# A nanobody interface with a Planctomycetota acyl carrier protein

Target, an acyl carrier protein from Planctomycetota: MQNLNETVLAVVLDVVQDKSPEVEAVRPEQSLVEDLGLGSLDLARIIAKLEMKLSVDPFAELVAVTSIRTPGDLIAAYDKCLSGETSAEEEASEDSPAPRGRSNLASQRELRQKSRGE

Starting binder, a nanobody (VHH): QVQLQESGGGLVQAGDSLRLSCAASGRLSGIDIVGWFRQAPGKEREFVAASGTDPSYGDSVKGRFTISRNNAKNTVYLQMNSLKPEDTAVYYCVAFRFIKIRDSGKLYVRIYWGQGTQVTVSS

Modelled complex:
């Protein structure tokens, strides 16, 4: 966890320093756009480098990239992915009411698999 | 799914130029951002160039390298001029495909990497 935070902040800082060499540190609560002056190309660079360093891509399906406003949001996205959390359908399965006795969420997963296989 | 294959690498002498190509199996016209990274022996993969409205370059290659794309040919290019021994690396093409979920306003991004092409610059 501490290594993840340091890794994300270091990658963000590296990209920020290309535009603003005087910046010495990045904090997790700073806005990537408003505080750090980053654009969509800068975010793409950050995500690419983090995917290479961490071997995961949370933004393919697990976390919408539109939800990312701060380095803290990046940290949370990678933490969710590295901790073994899966897509929203997995989270919905865990929220399924236990008293029902039905496996509606498991059936929903099977239907997605069947539609791709059929 | 986009598959990327680099070509055009090789052995050249310092001061030479070289043009890398990256062929995509899917349509590049649906991809907003393409780019290049490189990895020298014993080093981490580093940013080289990315294309958007305005191209962006790493400090060590500014003024020497130019990124471009041809959507009709489904190809991304990296023109490398005034090559130096420190440019020796495996060069990787990258593409970012944005996936919009119409009803939710959510945007996801898929990252596609090429397999890399070796560039060796002898002194």
């Amino acid at each position: 966890m501490q290594n993840l935070n340091e890794t994300v902040l270091a990658v963000v800082l590296d990209v920020v320093q290309d535009k603003s060499p005087e910046v010495e540190a990045v904090r997790p609560e700073q806005s990537l756009v408003e505080d750090l002056g980053l654009g969509s190309l800068d975010l793409a660079r950050i995500i690419a480098k983090l995917e290479m360093k961490l071997s995961v891509d949370p933004f393919a399906e697990l976390v919408a990239v539109t939800s990312i406003r701060t380095p803290g949001d990046l940290i949370a996205a990678y933490d969710k992915c590295l901790s073994g959390e899966t897509s929203a359908e997995e989270e919905a399965s865990e929220d399924s009411p236990a008293p029902r006795g039905r496996s509606n969420l498991a059936s929903q997963r099977e239907l997605r698999q069947k539609s791709r296989g059929e | 799914q986009v598959q990327l294959q680099e070509s055009g690498g090789g052995l050249v002498q310092a001061g030479d130029s070289l043009r890398l190509s990256c062929a995509a199996s899917g349509r590049l016209s649906g991809i907003d951002i393409v780019g290049w990274f490189r990895q020298a022996p014993g080093k981490e993969r580093e940013f080289v160039a990315a294309s958007g409205t305005d191209p962006s370059y790493g400090d060590s290659v500014k003024g020497r390298f130019t990124i471009s794309r041809n959507n009709a040919k489904n190809t991304v290019y990296l023109q490398m001029n005034s090559l130096k021994p420190e440019d020796t690396a495996v060069y990787y093409c990258v593409a970012f495909r944005f996936i919009k979920i119409r009803d939710s306003g959510k945007l996801y991004v898929r990252i596609y990497w090429g397999q890399g092409t070796q560039v060796t610059v002898s002194s």

Residues were numbered sequentially along each chain, without an antibody numbering scheme. All structures and outcomes were computed predictions, and none was measured in a laboratory.

The site combined a helical face of the target, from Ser40 to Lys53, with a loop and short helix running from Asp57 to Ser67. In the starting model, binder Ile33, Ala50 and Ser56 surrounded target Leu41. The binder's framework covered target Arg45, Ala48 and Met52, and its Glu44 formed a salt bridge with target Lys53. CDR3 ran alongside the target loop, making backbone hydrogen bonds with Phe59 and Val65, while binder Asp59 in CDR2 lay near target Asp18.

## CDR3 along the target loop

Gly52Lys + Gly105Arg + Tyr108Val + Val109Thr was a large predicted loss for binding against the starting design. Binder Tyr108 had spread across target Phe59, Ala60, Glu61, Val63 and Ala64, and binder Val109 had paired its backbone with Phe59. The glycines had only grazed target Leu41 and Thr66. The variant could not be placed reliably, so its contacts were unknown. Valine probably could not cover the surface that an aromatic ring had, although any of the edits may have contributed. The start remained the parent sequence, meaning the best design so far, on which the next was built.

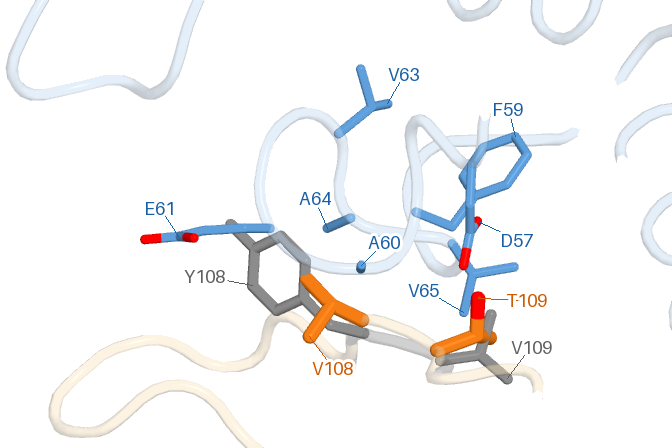
Tyr108Val and Val109Thr laid onto the earlier pose, with old side chains in gray, new ones in orange, and target residues including Phe59, Ala60 and Val63 in blue. These views use one predicted model apiece and draw its polar contacts as dashes; the discussion ignores those that don't recur across predictions.

Asp54Pro + Leu107Lys likely made a poorer binder than the parent sequence. In CDR3, Lys107 kept the backbone hydrogen bonds to target Val65 and Thr66 but lost the leucine's packing against Val65. Binder position 54 only brushed target Leu41 before and after. A long, charged side chain may have suited position 107 poorly, or proline may have constrained CDR2; the contacts did not settle which.

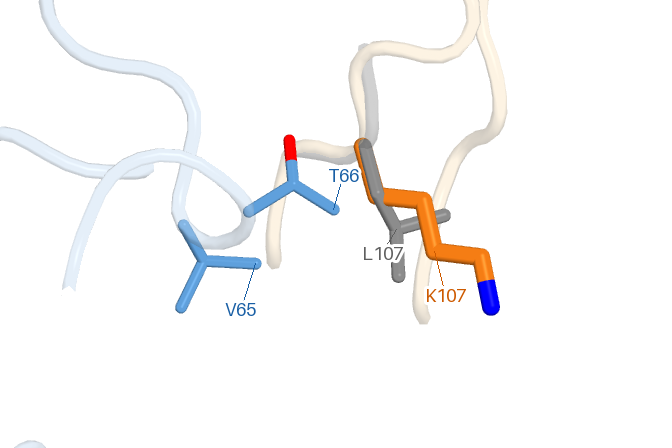
Leu107Lys beside target Val65 and Thr66.

Lys106Ile + Arg110Val was expected to weaken binding greatly. In the parent's CDR3, Lys106 had rested on target Ala64, while Arg110 had lain against target Ala60 and hydrogen-bonded to its backbone. No dependable pose emerged for the variant. Both edits replaced long, positive side chains with shorter, branched hydrophobic ones, so lost reach or charge was a plausible cause.

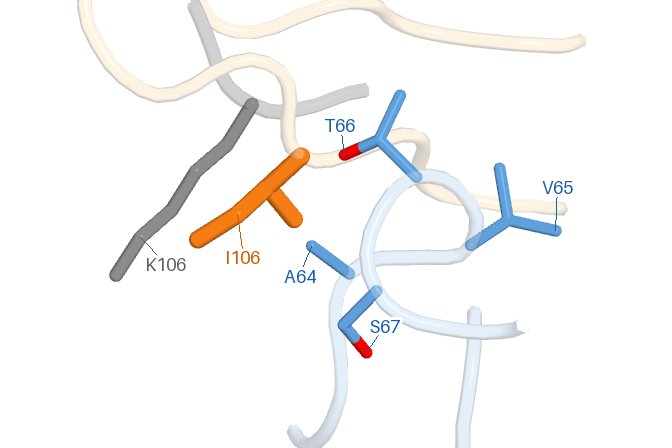
Lys106Ile laid onto the earlier pose, near target Ala64, Val65, Thr66 and Ser67.

Ile33Phe + Leu107Glu + Tyr108Asn + Ile111Met was a large loss for modelled binding and left the pose uncertain. Binder Ile33 had contacted target Leu41, and binder Ile111 had met target Ile47 and Glu51. The edits at 107 and 108 put charged or polar groups where leucine and tyrosine had covered the mostly nonpolar target stretch from Phe59 to Thr66. Such groups are costly to bury, which may explain part of the result.

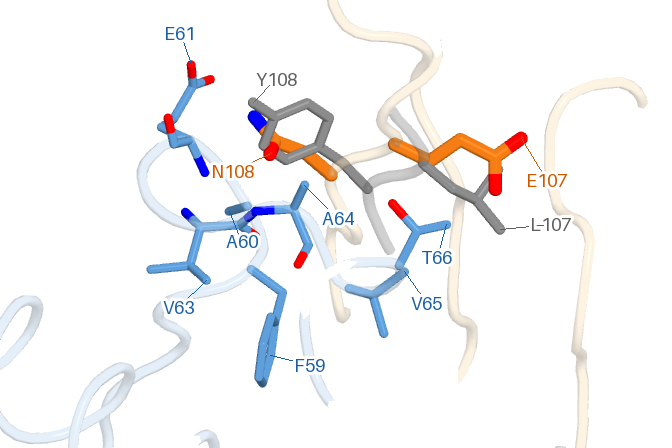
Tyr108Asn and Leu107Glu with target residues including Phe59, Ala64, Val65 and Thr66.

## CDR2 near target Asp18 and Asp42, and the CDR3 contacts

Ser56Arg + Asp59Asn likely gave a better binder than the parent sequence. Binder Arg56 stayed against target Leu41 and added a salt bridge to target Asp42, though it also approached the target's positive Lys19. Binder Asn59 replaced a like-charge encounter with target Asp18 by a hydrogen bond. Both edits plausibly improved the match to these acidic residues, but their shares could not be separated. Both were carried forward.

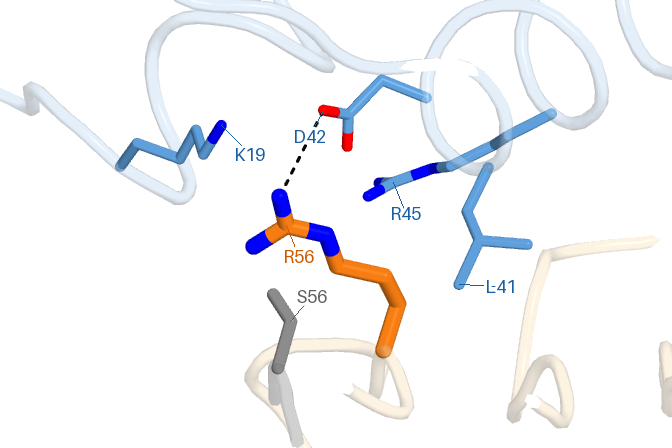
Ser56Arg among target Lys19, Leu41, Asp42 and Arg45.

Asn59Lys + Arg102Lys + Ile111Asn + Tyr112Trp was expected to weaken binding sharply relative to the new parent. Binder positions 102 and 112 had made no lasting target contact, whereas Asn59 had bonded to target Asp18 and Ile111 had leaned on target Ile47 and Glu51. Lysine could in principle pair with Asp18, but there was no reliable pose to show it. A polar asparagine facing the hydrophobic Ile47 was one likely liability.

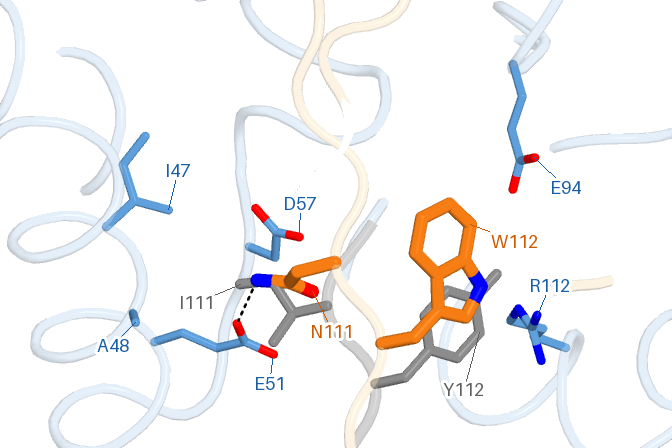
Ile111Asn and Tyr112Trp with target residues including Ile47, Ala48, Glu51 and Asp57.

Ile33Thr + Arg56Phe + Gly105Arg + Arg110Gly was a large computed loss for binding, with no well-defined placement on the target. Binder Phe56 could not reproduce the salt bridge to target Asp42, and Thr33 offered less hydrophobic surface to target Leu41. In CDR3, Gly110 removed the side chain that had met target Ala60, while Arg105 added bulk near target Thr66. Several parts of the interface may therefore have suffered together.

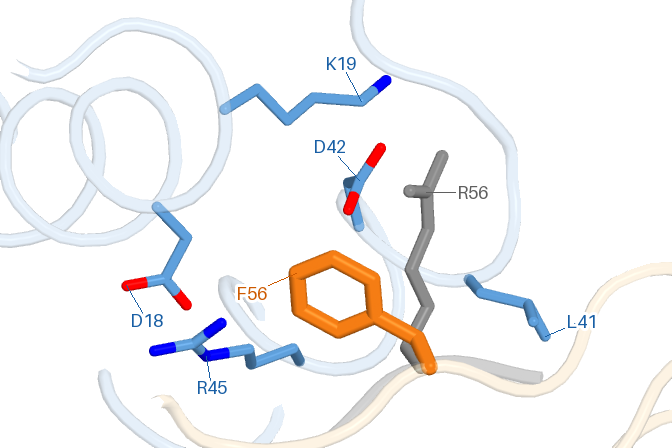
Arg56Phe laid onto the earlier pose, with target Asp18, Lys19, Leu41, Asp42 and Arg45.

Asn59Ile + Tyr108Asp likely produced a far poorer binder than the parent sequence. Its contacts could not be assigned, but an isoleucine side chain cannot hydrogen-bond to target Asp18. Aspartate at binder position 108 also removed the ring from the target loop and introduced negative charge where tyrosine had touched target Glu61. Either edit could have been costly.

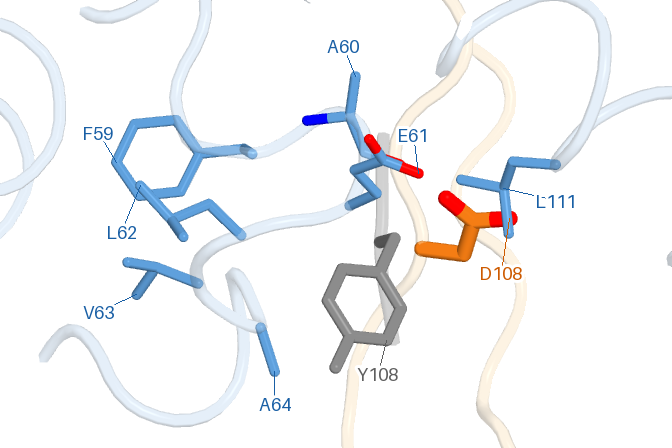
Tyr108Asp laid onto the earlier pose, beside the target loop from Phe59 to Ala64.

## CDR3 between target Ile47 and Thr66, and the Leu41 patch

Arg102Gly + Ile111Leu was expected to leave binding about as it was. Binder Leu111 retained contact with target Ile47 and Glu51 and also reached Ala48, while position 102 still had no stable partner. As the pose shifted, binder Phe98 met target Val65 and binder Arg110 bonded to the backbone of target Ala60. These additions brought no clear benefit, but suggested that position 111 tolerated a similarly sized hydrophobic residue. The edits were not retained.

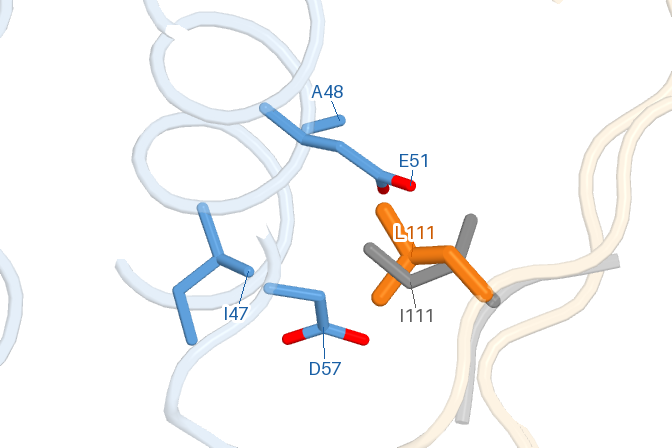
Ile111Leu beside target Ile47, Ala48, Glu51 and Asp57.

Gly105Thr + Arg110Asp was a large predicted loss for binding. Binder Thr105 skimmed target Thr66 much as glycine had. In a shifted pose, binder Asp110 lost the arginine's contact with target Ala60 and sat near target Asp57. Repulsion between the aspartates was the most apparent explanation, although threonine could also have restricted the CDR3 backbone.

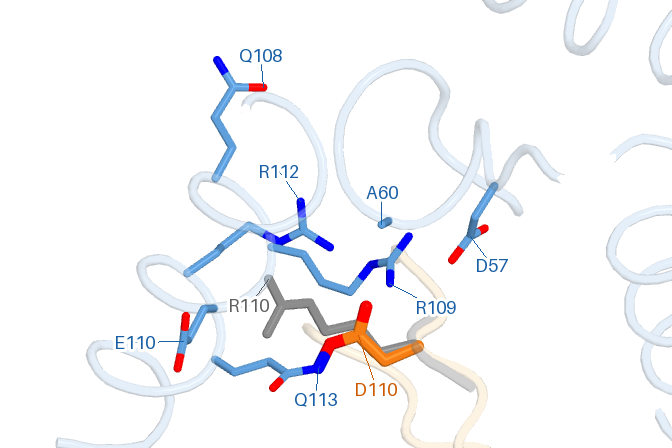
Arg110Asp with target residues including Asp57 and Ala60.

Ala50Lys + Leu107Met likely made a much poorer binder than the parent sequence, and no trustworthy pose was obtained. Binder Ala50 had been in slight contact with target Leu41, and Leu107 had packed against and hydrogen-bonded to target Val65 and Thr66. Methionine was the milder chemical change, so a long, charged residue beside Leu41 seemed the likelier problem, though it was not tested alone.

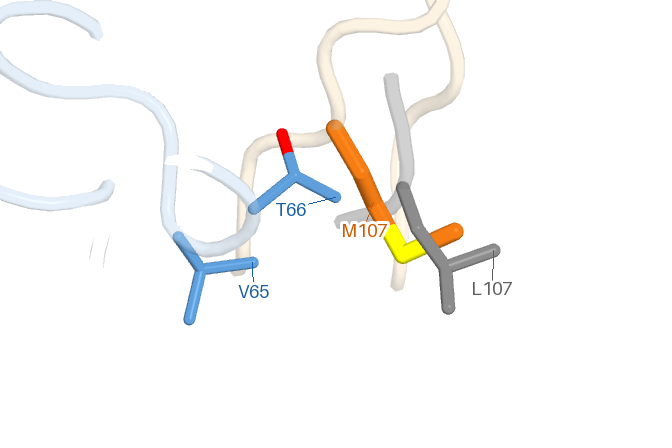
Leu107Met next to target Val65 and Thr66.

Arg56Ser + Arg102Met + Leu107Phe + Arg110Tyr was expected to weaken binding severely. Binder Ser56 lost the salt bridge to target Asp42. Phe107 kept its backbone bonds but no longer packed against target Val65, which binder Phe98 reached as the pose moved. Tyr110 still lay on target Ala60, without arginine's charge, and Met102 had no consistent contact. These changes did not clearly account for so large a decline.

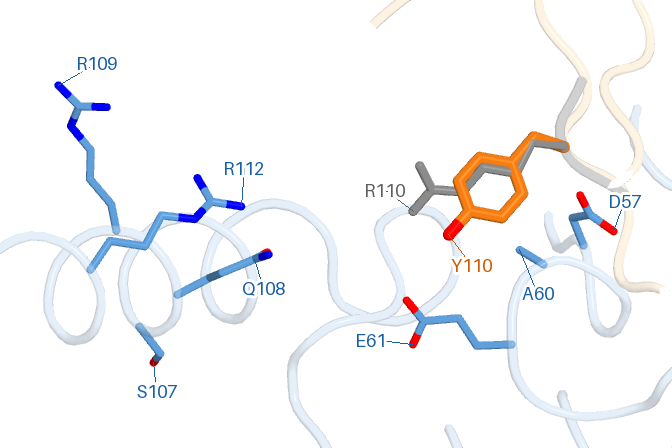
Arg110Tyr with target residues including Asp57, Ala60 and Glu61.

Asp54Glu + Arg56Ser + Leu107Thr + Val109Leu was a predicted gain for binding. Binder Val109 had lain against target Phe59 and Val65; Leu109 touched Ala44, Ile47 and Val65 while preserving the backbone bond to Phe59. Binder Thr107 kept the leucine's contacts, and a shift in pose brought binder Phe98 onto target Val65 and Ile111 onto target Ala48. In CDR2, Glu54 made no stable contact and Ser56 gave up the salt bridge to target Asp42, which was thus dispensable in this setting. The longer reach of Leu109 into a hydrophobic patch was a reasonable, though unisolated, explanation. This design became the parent sequence.

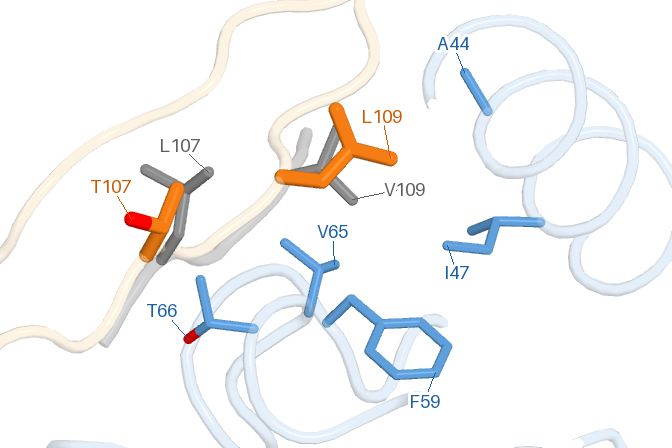
Val109Leu and Leu107Thr with target Ala44, Ile47, Phe59, Val65 and Thr66.

## The surface around target Ala44, Ile47 and Val65

Phe96Gly + Gly105His + Leu109Gly + Arg110Pro likely gave a poorer binder than the parent sequence, in a different pose. The new glycines gave up packing against target Ala44, Ile47 and Ala48, and the hydrogen bonds to the backbone of target Phe59 and Ala60 disappeared. Binder His105 instead bonded to target Glu34, and Pro110 rested on target Thr66. These contacts apparently did not make up for the lost hydrophobic surface.

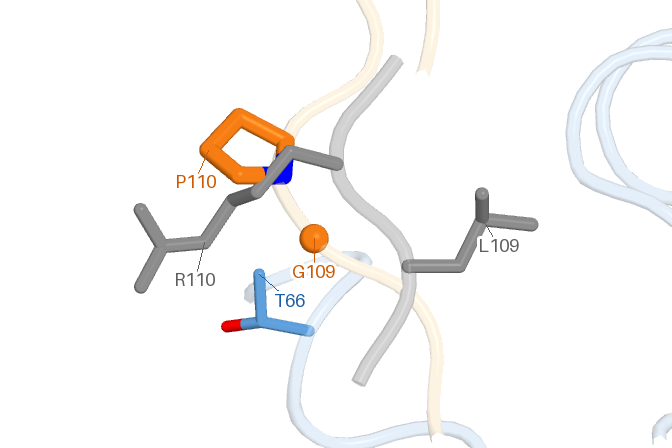
Leu109Gly and Arg110Pro near target Thr66, with the old binder laid onto the new pose.

Ala50Arg + Ser56Asp + Phe96Tyr + Leu109Met was expected to weaken binding greatly. Binder Arg50 and Tyr96 added hydrogen bonds to the backbone of target Leu41 and Ala44, respectively, and Asp56 formed a salt bridge with target Arg45. However, Arg50 also lay near that arginine, and Asp56 near target Asp42. In the shifted pose, binder Met109 missed target Ala44 and Phe98 left target Val65, although binder Phe37 and Ile111 gained contacts with target Lys49 and Glu51. Like charges and altered packing may have outweighed the new bonds.

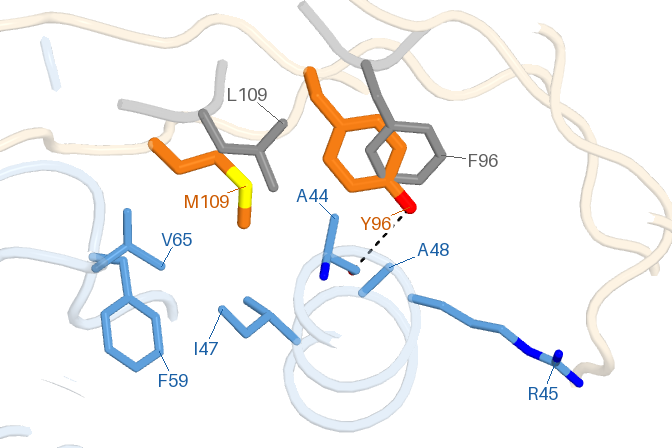
Leu109Met and Phe96Tyr with target residues including Ala44, Ile47, Ala48 and Val65.

Arg102His + Thr107Leu + Tyr108Ile + Ile111Val was a loss for modelled binding. The pose shifted, and of the broad target surface under binder Tyr108, isoleucine kept only Ala60. Binder Val111 lost target Ile47 and Ala48 and scarcely reached Glu51. Leu107 preserved the backbone bonds, and His102 found no regular partner. The smaller side chains at 108 and 111 probably left too much of the site uncovered.

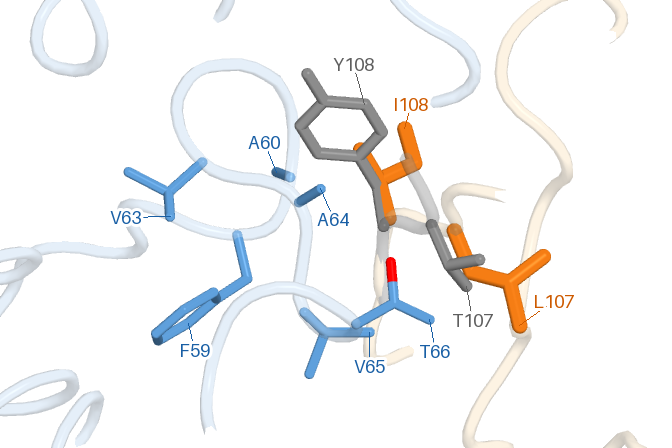
Tyr108Ile and Thr107Leu near target Phe59, Ala60, Val65 and Thr66, with the old binder laid onto the new pose.

Lys100Pro + Ile101Val + Leu109Ala + Ile111Thr likely made a far poorer binder than the parent sequence. Binder positions 100 and 101 had no persistent contacts before or after. Ala109 made backbone bonds with target Phe59 and Ala60 and still touched Val65, but fell short of Ala44 and Ile47. Thr111 made only glancing contacts. As the pose shifted, binder Phe96 lost target Ala48, while binder Glu44 gained a salt bridge to target Lys49. Thinner hydrophobic packing on the helix was the probable cost.

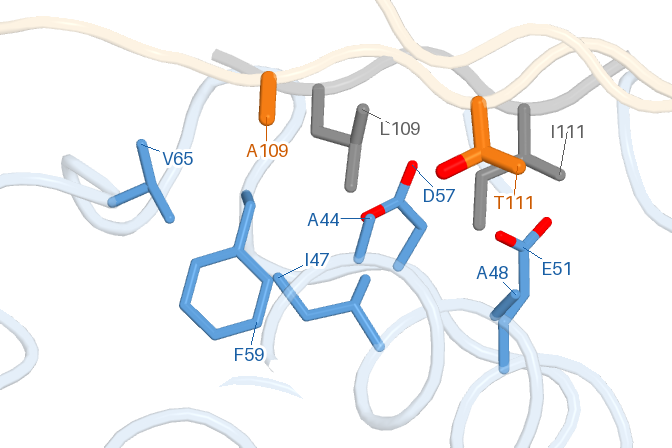
Leu109Ala and Ile111Thr with target residues including Ala44, Ile47, Glu51 and Val65.

Thr53Asp + Pro55Thr + Lys100Pro + Thr107Ser was expected to improve binding. Binder Asp53 and Thr55 came into light contact with target Ser40 and Leu41, while Pro100 had no stable contact. Ser107 gave up threonine's packing but kept the backbone bonds to target Val65 and Thr66. With a shift in pose, binder Tyr108 reached target Leu62 and hydrogen-bonded to the backbone of Glu61, although binder Glu54 approached the like-charged target Asp42. The edited residues' own contacts explained little, so the benefit may have come indirectly from how the loops were seated. All of these edits were kept.

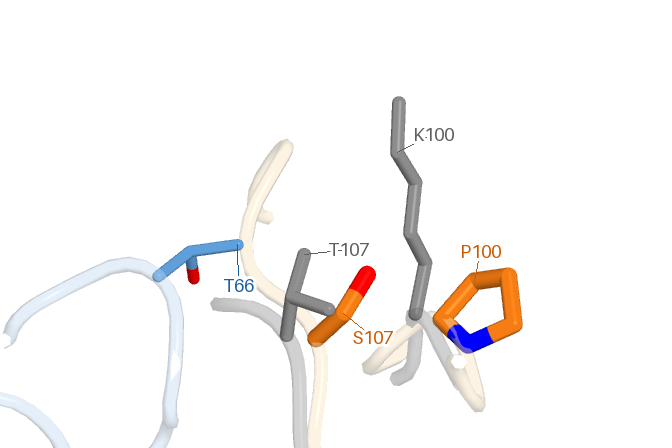
Thr107Ser and Lys100Pro with target Thr66, with the old binder laid onto the new pose.

## The whole interface

This last design was the best overall, with a confidently modelled interface and far better predicted binding than the start. It carried Thr53Asp + Asp54Glu + Pro55Thr + Asp59Asn + Lys100Pro + Leu107Ser + Val109Leu, and position 56 had returned to serine.

Final binder: QVQLQESGGGLVQAGDSLRLSCAASGRLSGIDIVGWFRQAPGKEREFVAASGDETSYGNSVKGRFTISRNNAKNTVYLQMNSLKPEDTAVYYCVAFRFIPIRDSGKSYLRIYWGQGTQVTVSS

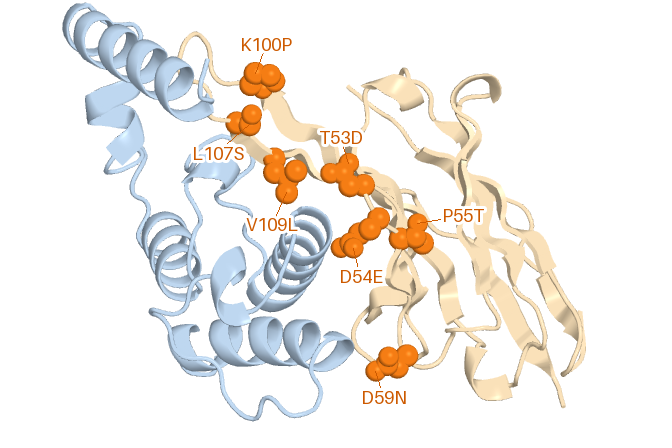
The final complex, with the target in pale blue, the binder in pale orange and side chains that differ from the start as orange spheres.

The predictions favored a CDR3 that paired its backbone with target Phe59 and Val65 and covered the nearby nonpolar surface. That meant binder Tyr108 across the target loop, Leu109 reaching target Ala44 and Ile47, and isoleucine or leucine at 111, supported by Phe96 and the framework on the helix. Position 107 appeared to work mainly through its backbone and accepted threonine or serine. Every design that replaced binder Tyr108 or Arg110 fared worse, though always with other edits present. In CDR2, the favored designs kept a small Ala50 beside target Leu41 and a neutral, hydrogen-bonding Asn59 facing target Asp18.

The predictions disfavored designs with small or polar residues at binder positions 109 and 111, long positive residues at 50, or an acid at 110 near target Asp57. Overall, they favored preserving hydrophobic coverage and backbone pairing over adding salt bridges or hydrogen bonds at their expense.